Q: The target is a fluoroacetyl-CoA-specific thioesterase-like domain-containing protein, with this sequence: MSLEIGTKATIDYKVLNKDLAANLQISKDDAFPEVFATARMVALMECSAAKMMLPLLKDGELSVGVEVNIKHLAPTLEGDTAISTATFVGMEGKLFKFEIEVVDSGGVIGNGTHTRAIVSNERLMNGAKKRVEK
The starting design is an 83-residue minibinder: ELAWIEITVQRLEKDPDKVVITITDPDGIRTSLYYSRDEVNAPASLEDAPEIRLGNVRLLIDPETVKREGDRYSARALRSRIR
How does it sit?

A: The structures and outcomes here are model predictions, so experiments might show something different. The binder's third strand pairs with a target strand, with Arg30, Ser32 and Tyr34 making backbone hydrogen bonds to target Asp12, Thr10 and Lys8. Between them, Thr31 and Leu33 lean against Lys51 of a target helix. Binder Tyr35 and Asn56 hydrogen-bond to the backbone farther along, and binder Lys18 forms a salt bridge with target Glu4.

Q: What do R30T, L33I and L54I do together? Binder Arg30 pairs with target Asp12, Leu33 rests on target Ala9 and Lys51, and the binder's Leu54 meets target Met1 and Pro55.

A: The mutant is a poorer predicted binder, with no reliable placement on the target. All three new side chains branch close to the backbone, which may fit badly, but none can be singled out.

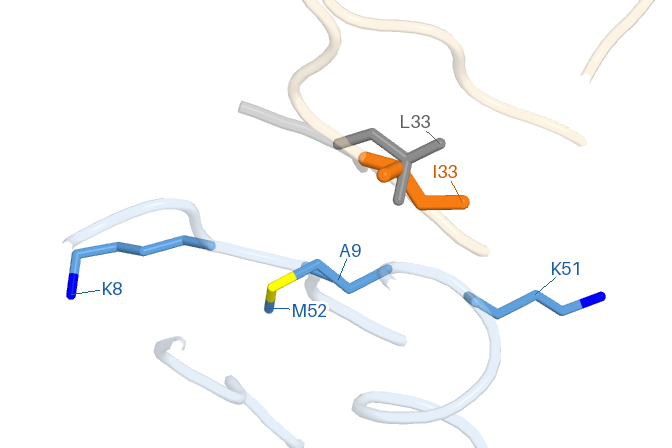
L33I near target Ala9 and Lys51, with the old side chain gray, the new one orange and target residues blue. Dashes in these pictures mark polar contacts in a single prediction; the text goes by what most predictions agree on, which may be fewer bonds.

Q: And E39M? Loop residue Glu39 touches target Met1 and hydrogen-bonds to the backbone of target Glu4, close to its negative charge.

A: This substitution is predicted to be helpful, and the mutant becomes the current lead. Met39 lies against target Met1 and Pro55, and binder Tyr35 also reaches that proline, though a few other contacts go. Trading charge repulsion for nonpolar packing probably outweighs the lost hydrogen bond.

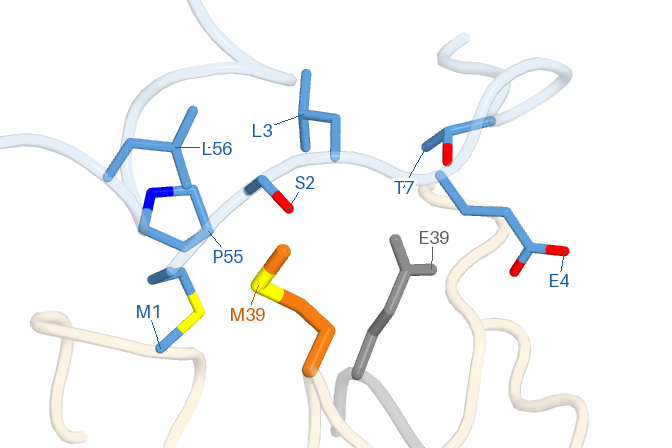
E39M beside target Met1, Glu4 and Pro55.

Q: What about S36A, D38S and R83E? Ser36, on the pairing strand, now only grazes target Glu4, and loop residues Asp38 and Arg83 have no lasting contact.

A: The result is a better predicted binder and takes over as the current lead. Ala36 settles against target Glu4, Ser38 stays free, and Glu83 brushes target Asp59. Removing another acid from the region facing Glu4 may help, although the three effects cannot be separated.

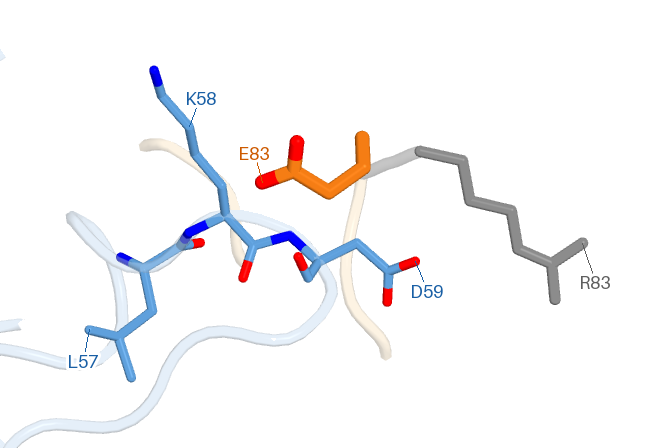
R83E near target Lys58 and Asp59.

Q: Leu33 sits against target Ala9 in the current lead. How does L33F fare?

A: It is predicted to be very harmful. Phe33 reaches target Ala9, Lys51 and Met52, and new contacts appear elsewhere, including a salt bridge from binder Asp25 to target Lys51. Those gains do not explain the result. Perhaps the rigid ring fits poorly between the target's strand and helix.

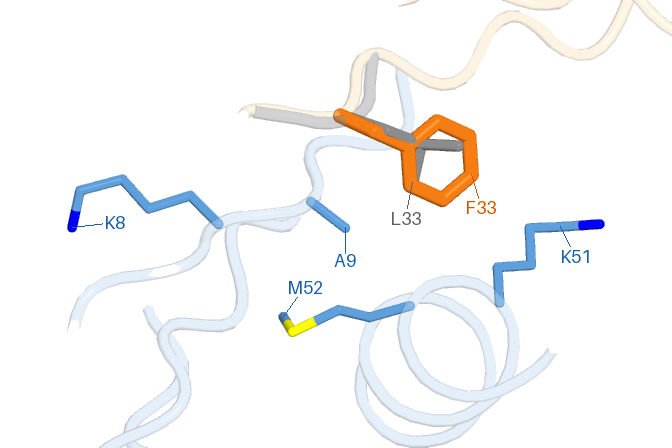
L33F among target Lys8, Ala9, Lys51 and Met52.

Q: Suppose L33T, Y34G, Y35F and V57A come together. Leu33 meets target Ala9, Tyr34 pairs with and lies along target Lys8, and Tyr35 touches target Thr7 and Pro55 while bonding to the Met52 backbone. Val57, on the fifth strand, contacts target Leu54.

A: That gives a far poorer predicted binder, whose position is uncertain. Every substitution trims an interface side chain, and glycine tends to destabilize strands, so both packing and pairing may suffer.

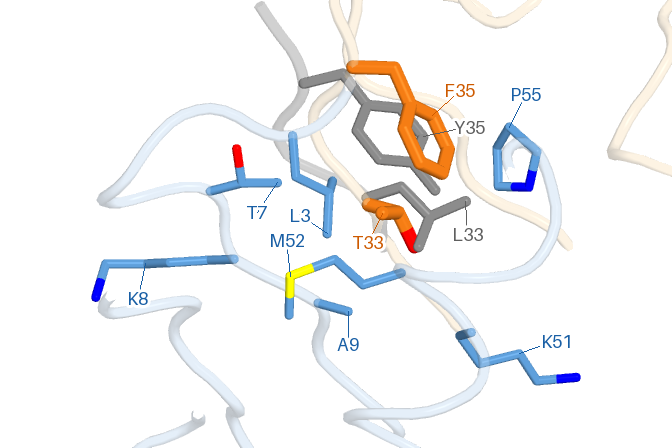
Y35F and L33T near target Thr7, Ala9, Met52 and Pro55.

Q: Does P50S matter, given that Pro50 lies in a loop with no regular target contact?

A: It is predicted to be harmful. Ser50 is also clear of the target, and binder Ala36 loses its contact with target Glu4. The contacts offer little explanation, but proline may help hold this loop in shape.

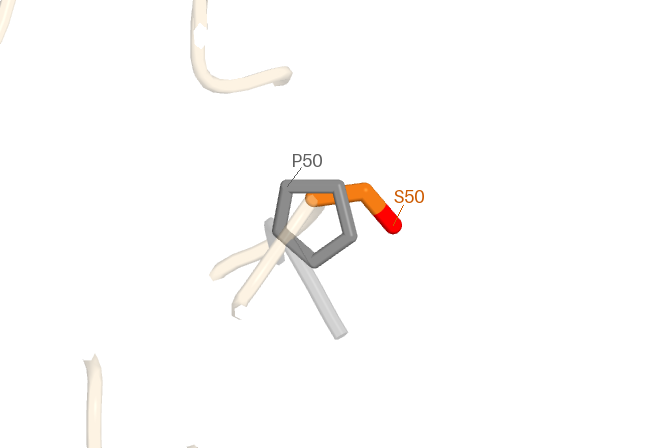
P50S, with no target residue close enough to draw.

Q: How about K18P, T31L, M39L and R81Q? Lys18, on the second strand, just reaches target Glu4, and Thr31 rests on target Lys51. Met39 covers target Met1 and Pro55, while Arg81, on the seventh strand, skims target Leu54 and Leu57.

A: The combination is predicted to be strongly harmful, and no dependable binding mode emerges. Proline removes a backbone hydrogen-bond donor from a strand, and Leu31 may crowd the interface, but either cause is conjecture.

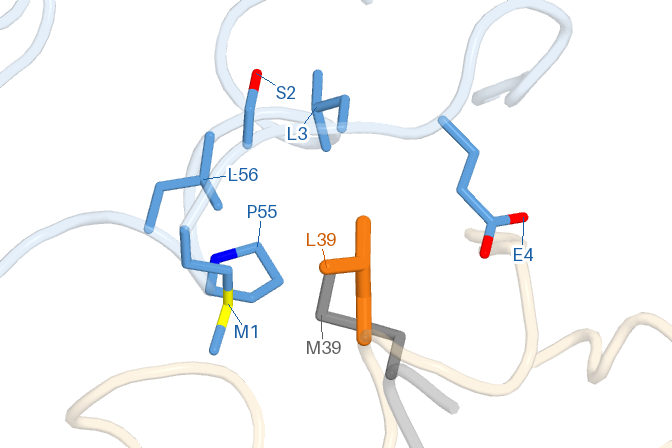
M39L near target Met1, Glu4 and Pro55.

Q: What happens with A49P, at another loop position that stays off the target?

A: It is predicted to be harmless, with no gain, so the current lead stays. Pro49 makes no contact, and the loop apparently accommodates it. Binder Ala36 again loses target Glu4, which suggests that this contact matters little.

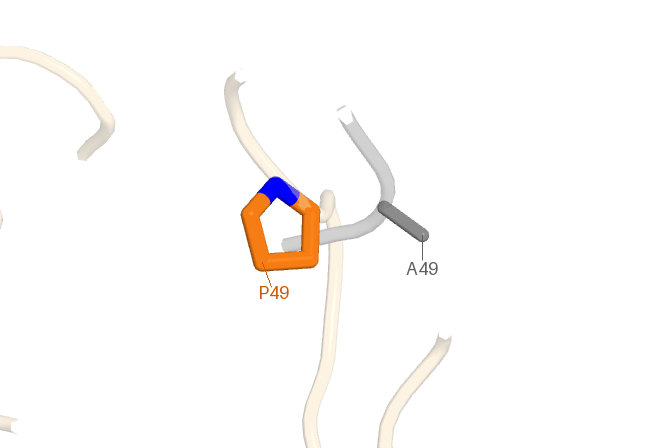
A49P, with no target residue within drawing range.

Q: Consider R30Q, L33H, Y34R and E83K. Arg30 has both backbone pairing and a salt bridge with target Asp12, Leu33 touches target Ala9, Tyr34 runs along target Lys8, and Glu83 brushes target Asp59.

A: This mutant is a much poorer predicted binder and cannot be placed with confidence. Gln30 cannot form a salt bridge, His33 brings polarity to a nonpolar spot, and Arg34 would put a positive charge beside target Lys8. Any of these could contribute.

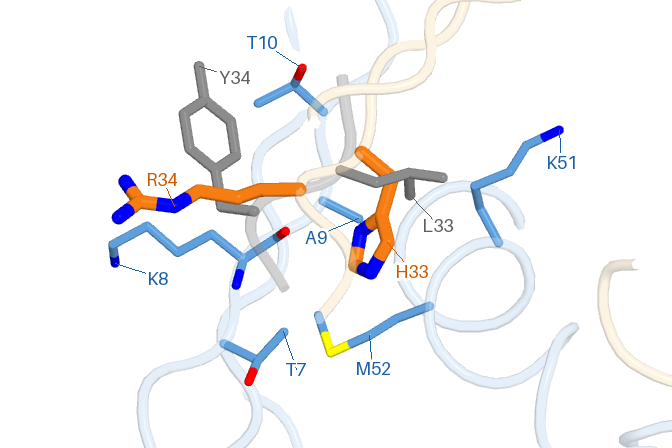
L33H and Y34R near target Lys8, Ala9 and Lys51.

Q: And T24I, P63S and E83R? Thr24, on the second strand, and Pro63, in a loop, are off the interface, while Glu83 is at the fringe of target Asp59.

A: Together they are predicted to be harmless, and the current lead is unchanged. Arg83 lightly touches target Asp59 and Gly60, while binder Arg30 loses its salt bridge and Ala36 its contact. The terminal residue may be too loosely held for its charge to count.

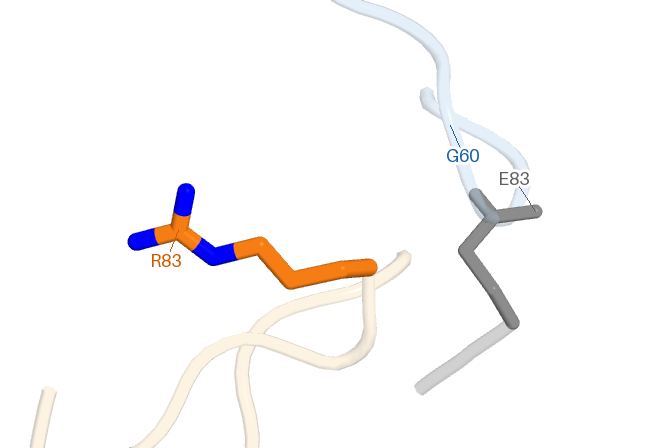
E83R near target Gly60, with the old binder laid onto the new pose.

Q: What of Y34S, N56D, V57L and E83Y? Tyr34 lies along target Lys8, and loop residue Asn56 hydrogen-bonds to the backbone of target Pro55 and Leu57. Val57 meets target Leu54, and Glu83 grazes target Asp59.

A: They are predicted to be very harmful. Ser34 keeps the strand pairing but loses the packing, and Asp56 retains only a backbone-to-backbone bond with target Pro55. Binder Leu57 and Tyr83 make only glancing contacts. Losing the tyrosine ring and the hydrogen-bond-donating asparagine amide could both be costly, though neither change is isolated.

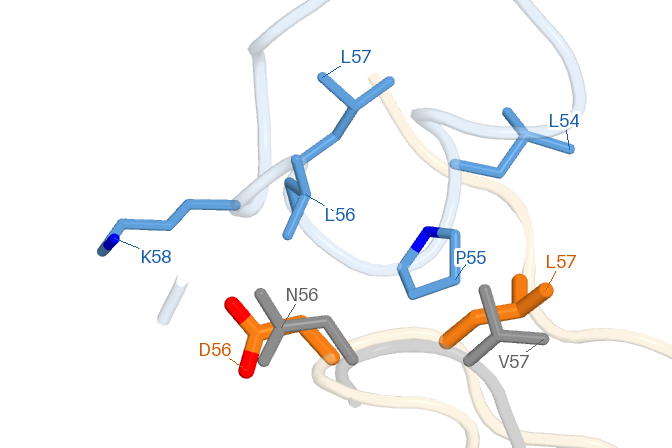
N56D and V57L near target Leu54, Pro55 and Leu57.

Q: What does E83D do alone, shortening the acid that brushes target Asp59?

A: Predicted binding is about the same, so the substitution counts as harmless and is not kept. Asp83 has no persistent contact, which suggests that the original touch contributes little.

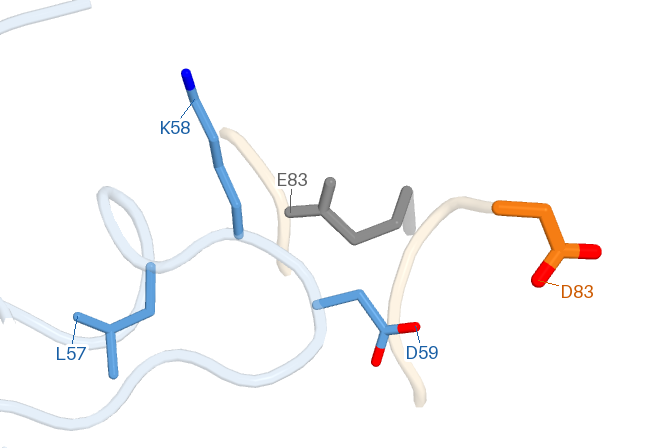
E83D near target Leu57, Lys58 and Asp59.

Q: How do A3V, I5V, T24I and E83R fare? Ala3 and Ile5, on the first strand, are away from the target, as is Thr24, and Glu83 has its faint contact with target Asp59.

A: This is a better predicted binder, and it becomes the current lead. Of the new residues, only Arg83 reaches the target, lightly, at Asp59 and Gly60. Elsewhere, binder Leu33 regains target Lys51, Tyr35 bonds to that lysine's backbone, and Asn56 shifts its backbone pairing from target Pro55 to Leu57, while a couple of packing contacts go. T24I and E83R bring no gain alongside P63S, so the valines may matter, perhaps by steadying the binder's sheet, but that is unproven.

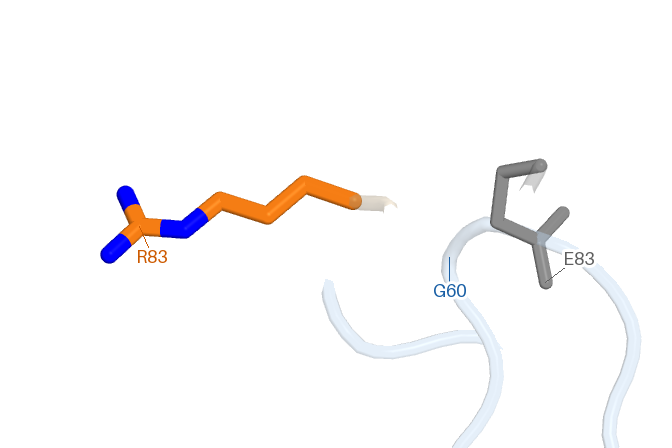
E83R beside target Gly60, with the earlier binder superimposed on the new pose.

Q: Tyr35 now rests on target Thr7 and Pro55 and hydrogen-bonds to the backbone of target Lys51 and Met52. What does Y35M do?

A: It is predicted to be harmless, leaving the current lead in place. Met35 preserves the packing against both Thr7 and Pro55 without the hydrogen bonds. Filling this space seems to matter more than supplying a hydroxyl.

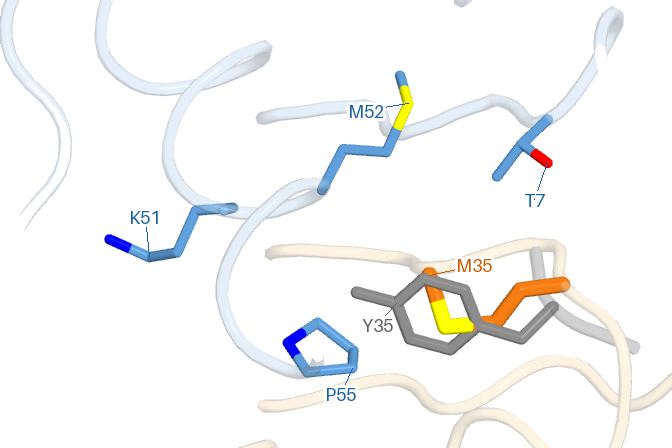
Y35M among target Thr7, Lys51, Met52 and Pro55.

Q: And T31N, where Thr31 of the pairing strand nestles against target Ile11 and Lys51?

A: The mutant is a far poorer predicted binder. Asn31 still touches target Lys51 and adds a hydrogen bond to it, but loses Ile11. Binder Tyr35 also lets go of target Thr7 and Met52. Threonine's methyl group and preference for strands probably serve this site better than an extra polar bond.

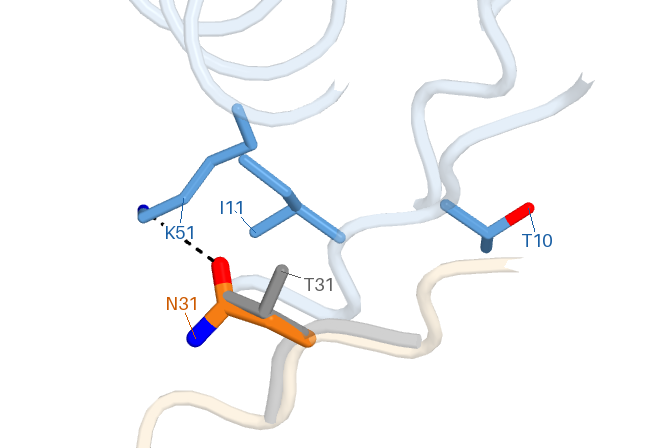
T31N near target Thr10, Ile11 and Lys51.

Q: What about L2E, E6D, Y35I and A36P? Leu2 and Glu6, near the binder's N-terminus, are off the target. Tyr35 has its contacts with target Thr7, Pro55 and the helix backbone, and Ala36 grazes target Glu4.

A: The set is predicted to be harmful. Ile35 only skims target Thr7 and Pro55, Pro36 skims Glu4 and Thr7, and the new acids make no contact. Isoleucine may lack the reach of tyrosine or methionine, and proline may distort the strand's end, but their shares are unknown.

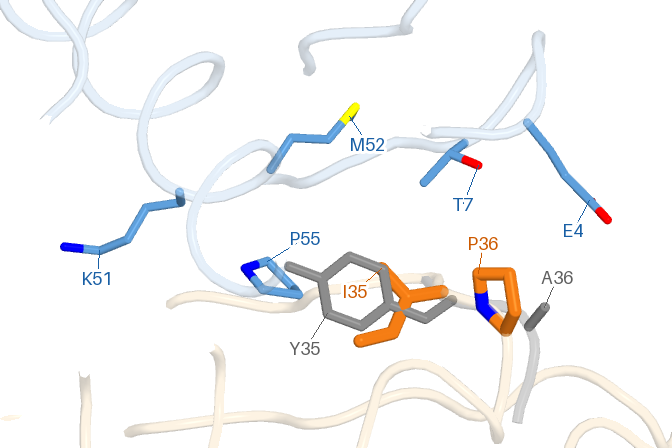
Y35I and A36P near target Glu4, Thr7 and Pro55.

Q: Arg30 pairs with target Asp12 and lays its side chain against it. How does R30V compare?

A: It makes a poorer predicted binder. Val30 keeps the backbone bond but loses the side-chain contact. A long, positive side chain probably suits this acidic neighbor better, even without a constant salt bridge.

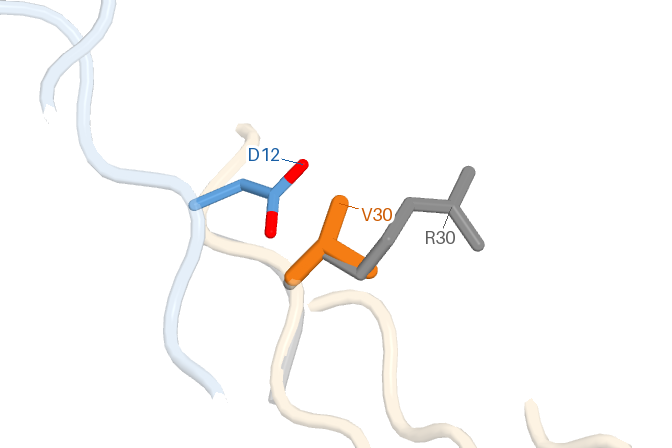
R30V opposite target Asp12.

Q: What comes of I29M, S32G, Y34H and I82L? Along the pairing strand, Ile29 touches target Tyr13, Ser32 bonds to target Thr10, and Tyr34 lies along target Lys8. Ile82, in the tail, meets target Asp59.

A: These are predicted to be highly harmful, with the binder's placement left unresolved. Glycine in mid-strand may loosen the pairing, and histidine offers less packing surface than tyrosine, but the blame cannot be divided.

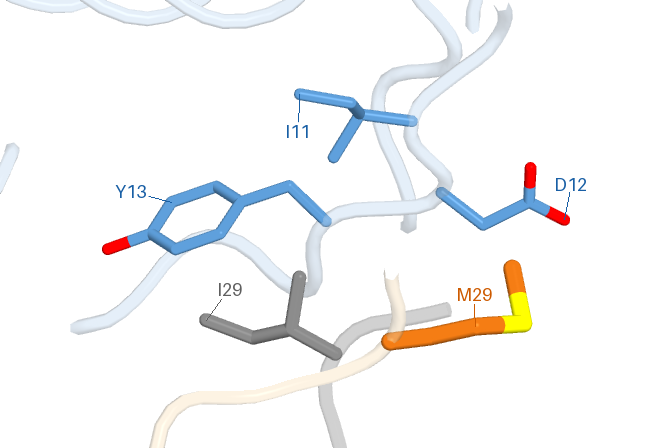
I29M near target Ile11, Asp12 and Tyr13, with the mutant laid onto the earlier design's pose.

Q: And R37K, at a loop residue that keeps clear of the target?

A: That swap is predicted to be harmless and is not adopted. Lys37 keeps the charge and likewise makes no contact, so the interface probably sees little difference.

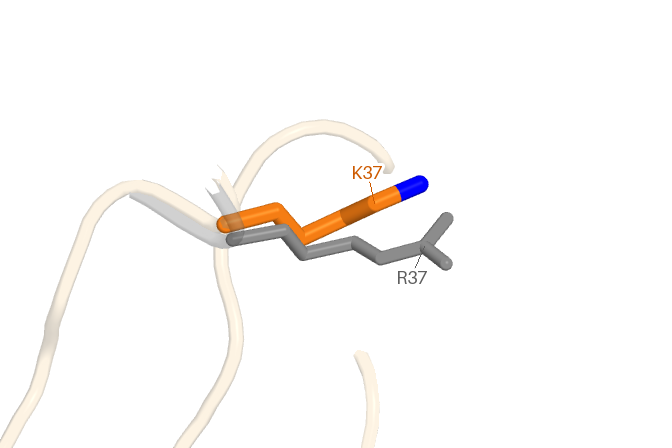
R37K, with no target residue near enough to show.

Q: Which design is best overall?

A: It is the current lead, carrying A3V, I5V, T24I, S36A, D38S and E39M, with position 83 back to arginine. It is a far better predicted binder than the start, and its interface is modelled with confidence. Its sequence is: ELVWVEITVQRLEKDPDKVVITIIDPDGIRTSLYYARSMVNAPASLEDAPEIRLGNVRLLIDPETVKREGDRYSARALRSRIR

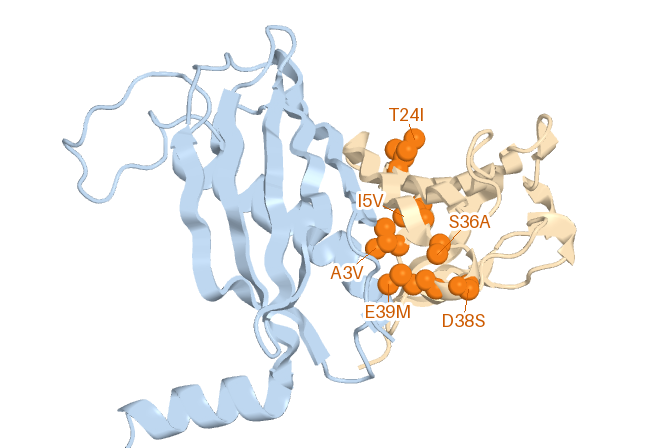
The final complex, with the target pale blue, the binder pale orange and side chains that differ from the start as orange spheres.

Q: So what does this target want from a binder?

A: The predictions favor a well-formed strand that pairs through binder positions 30, 32 and 34 with target Asp12, Thr10 and Lys8. They prefer arginine to valine at 30, threonine to asparagine at 31, and leucine to phenylalanine at 33. Position 35 suits a long side chain, tyrosine or methionine, that reaches target Thr7 and Pro55. At 39 they favor methionine over glutamate, and more tentatively a neutral residue at 38, which keeps acids away from target Glu4. Tyr34 and Asn56 look worth keeping, although that evidence comes only from combined substitutions.

Away from the center, they favor retaining Pro50, while positions 37, 49 and 83 tolerate some change. They argue against glycine or proline within strands, again from combined substitutions, and against adding bulk or hydrogen bonds at the expense of a close fit between the target's strand and helix.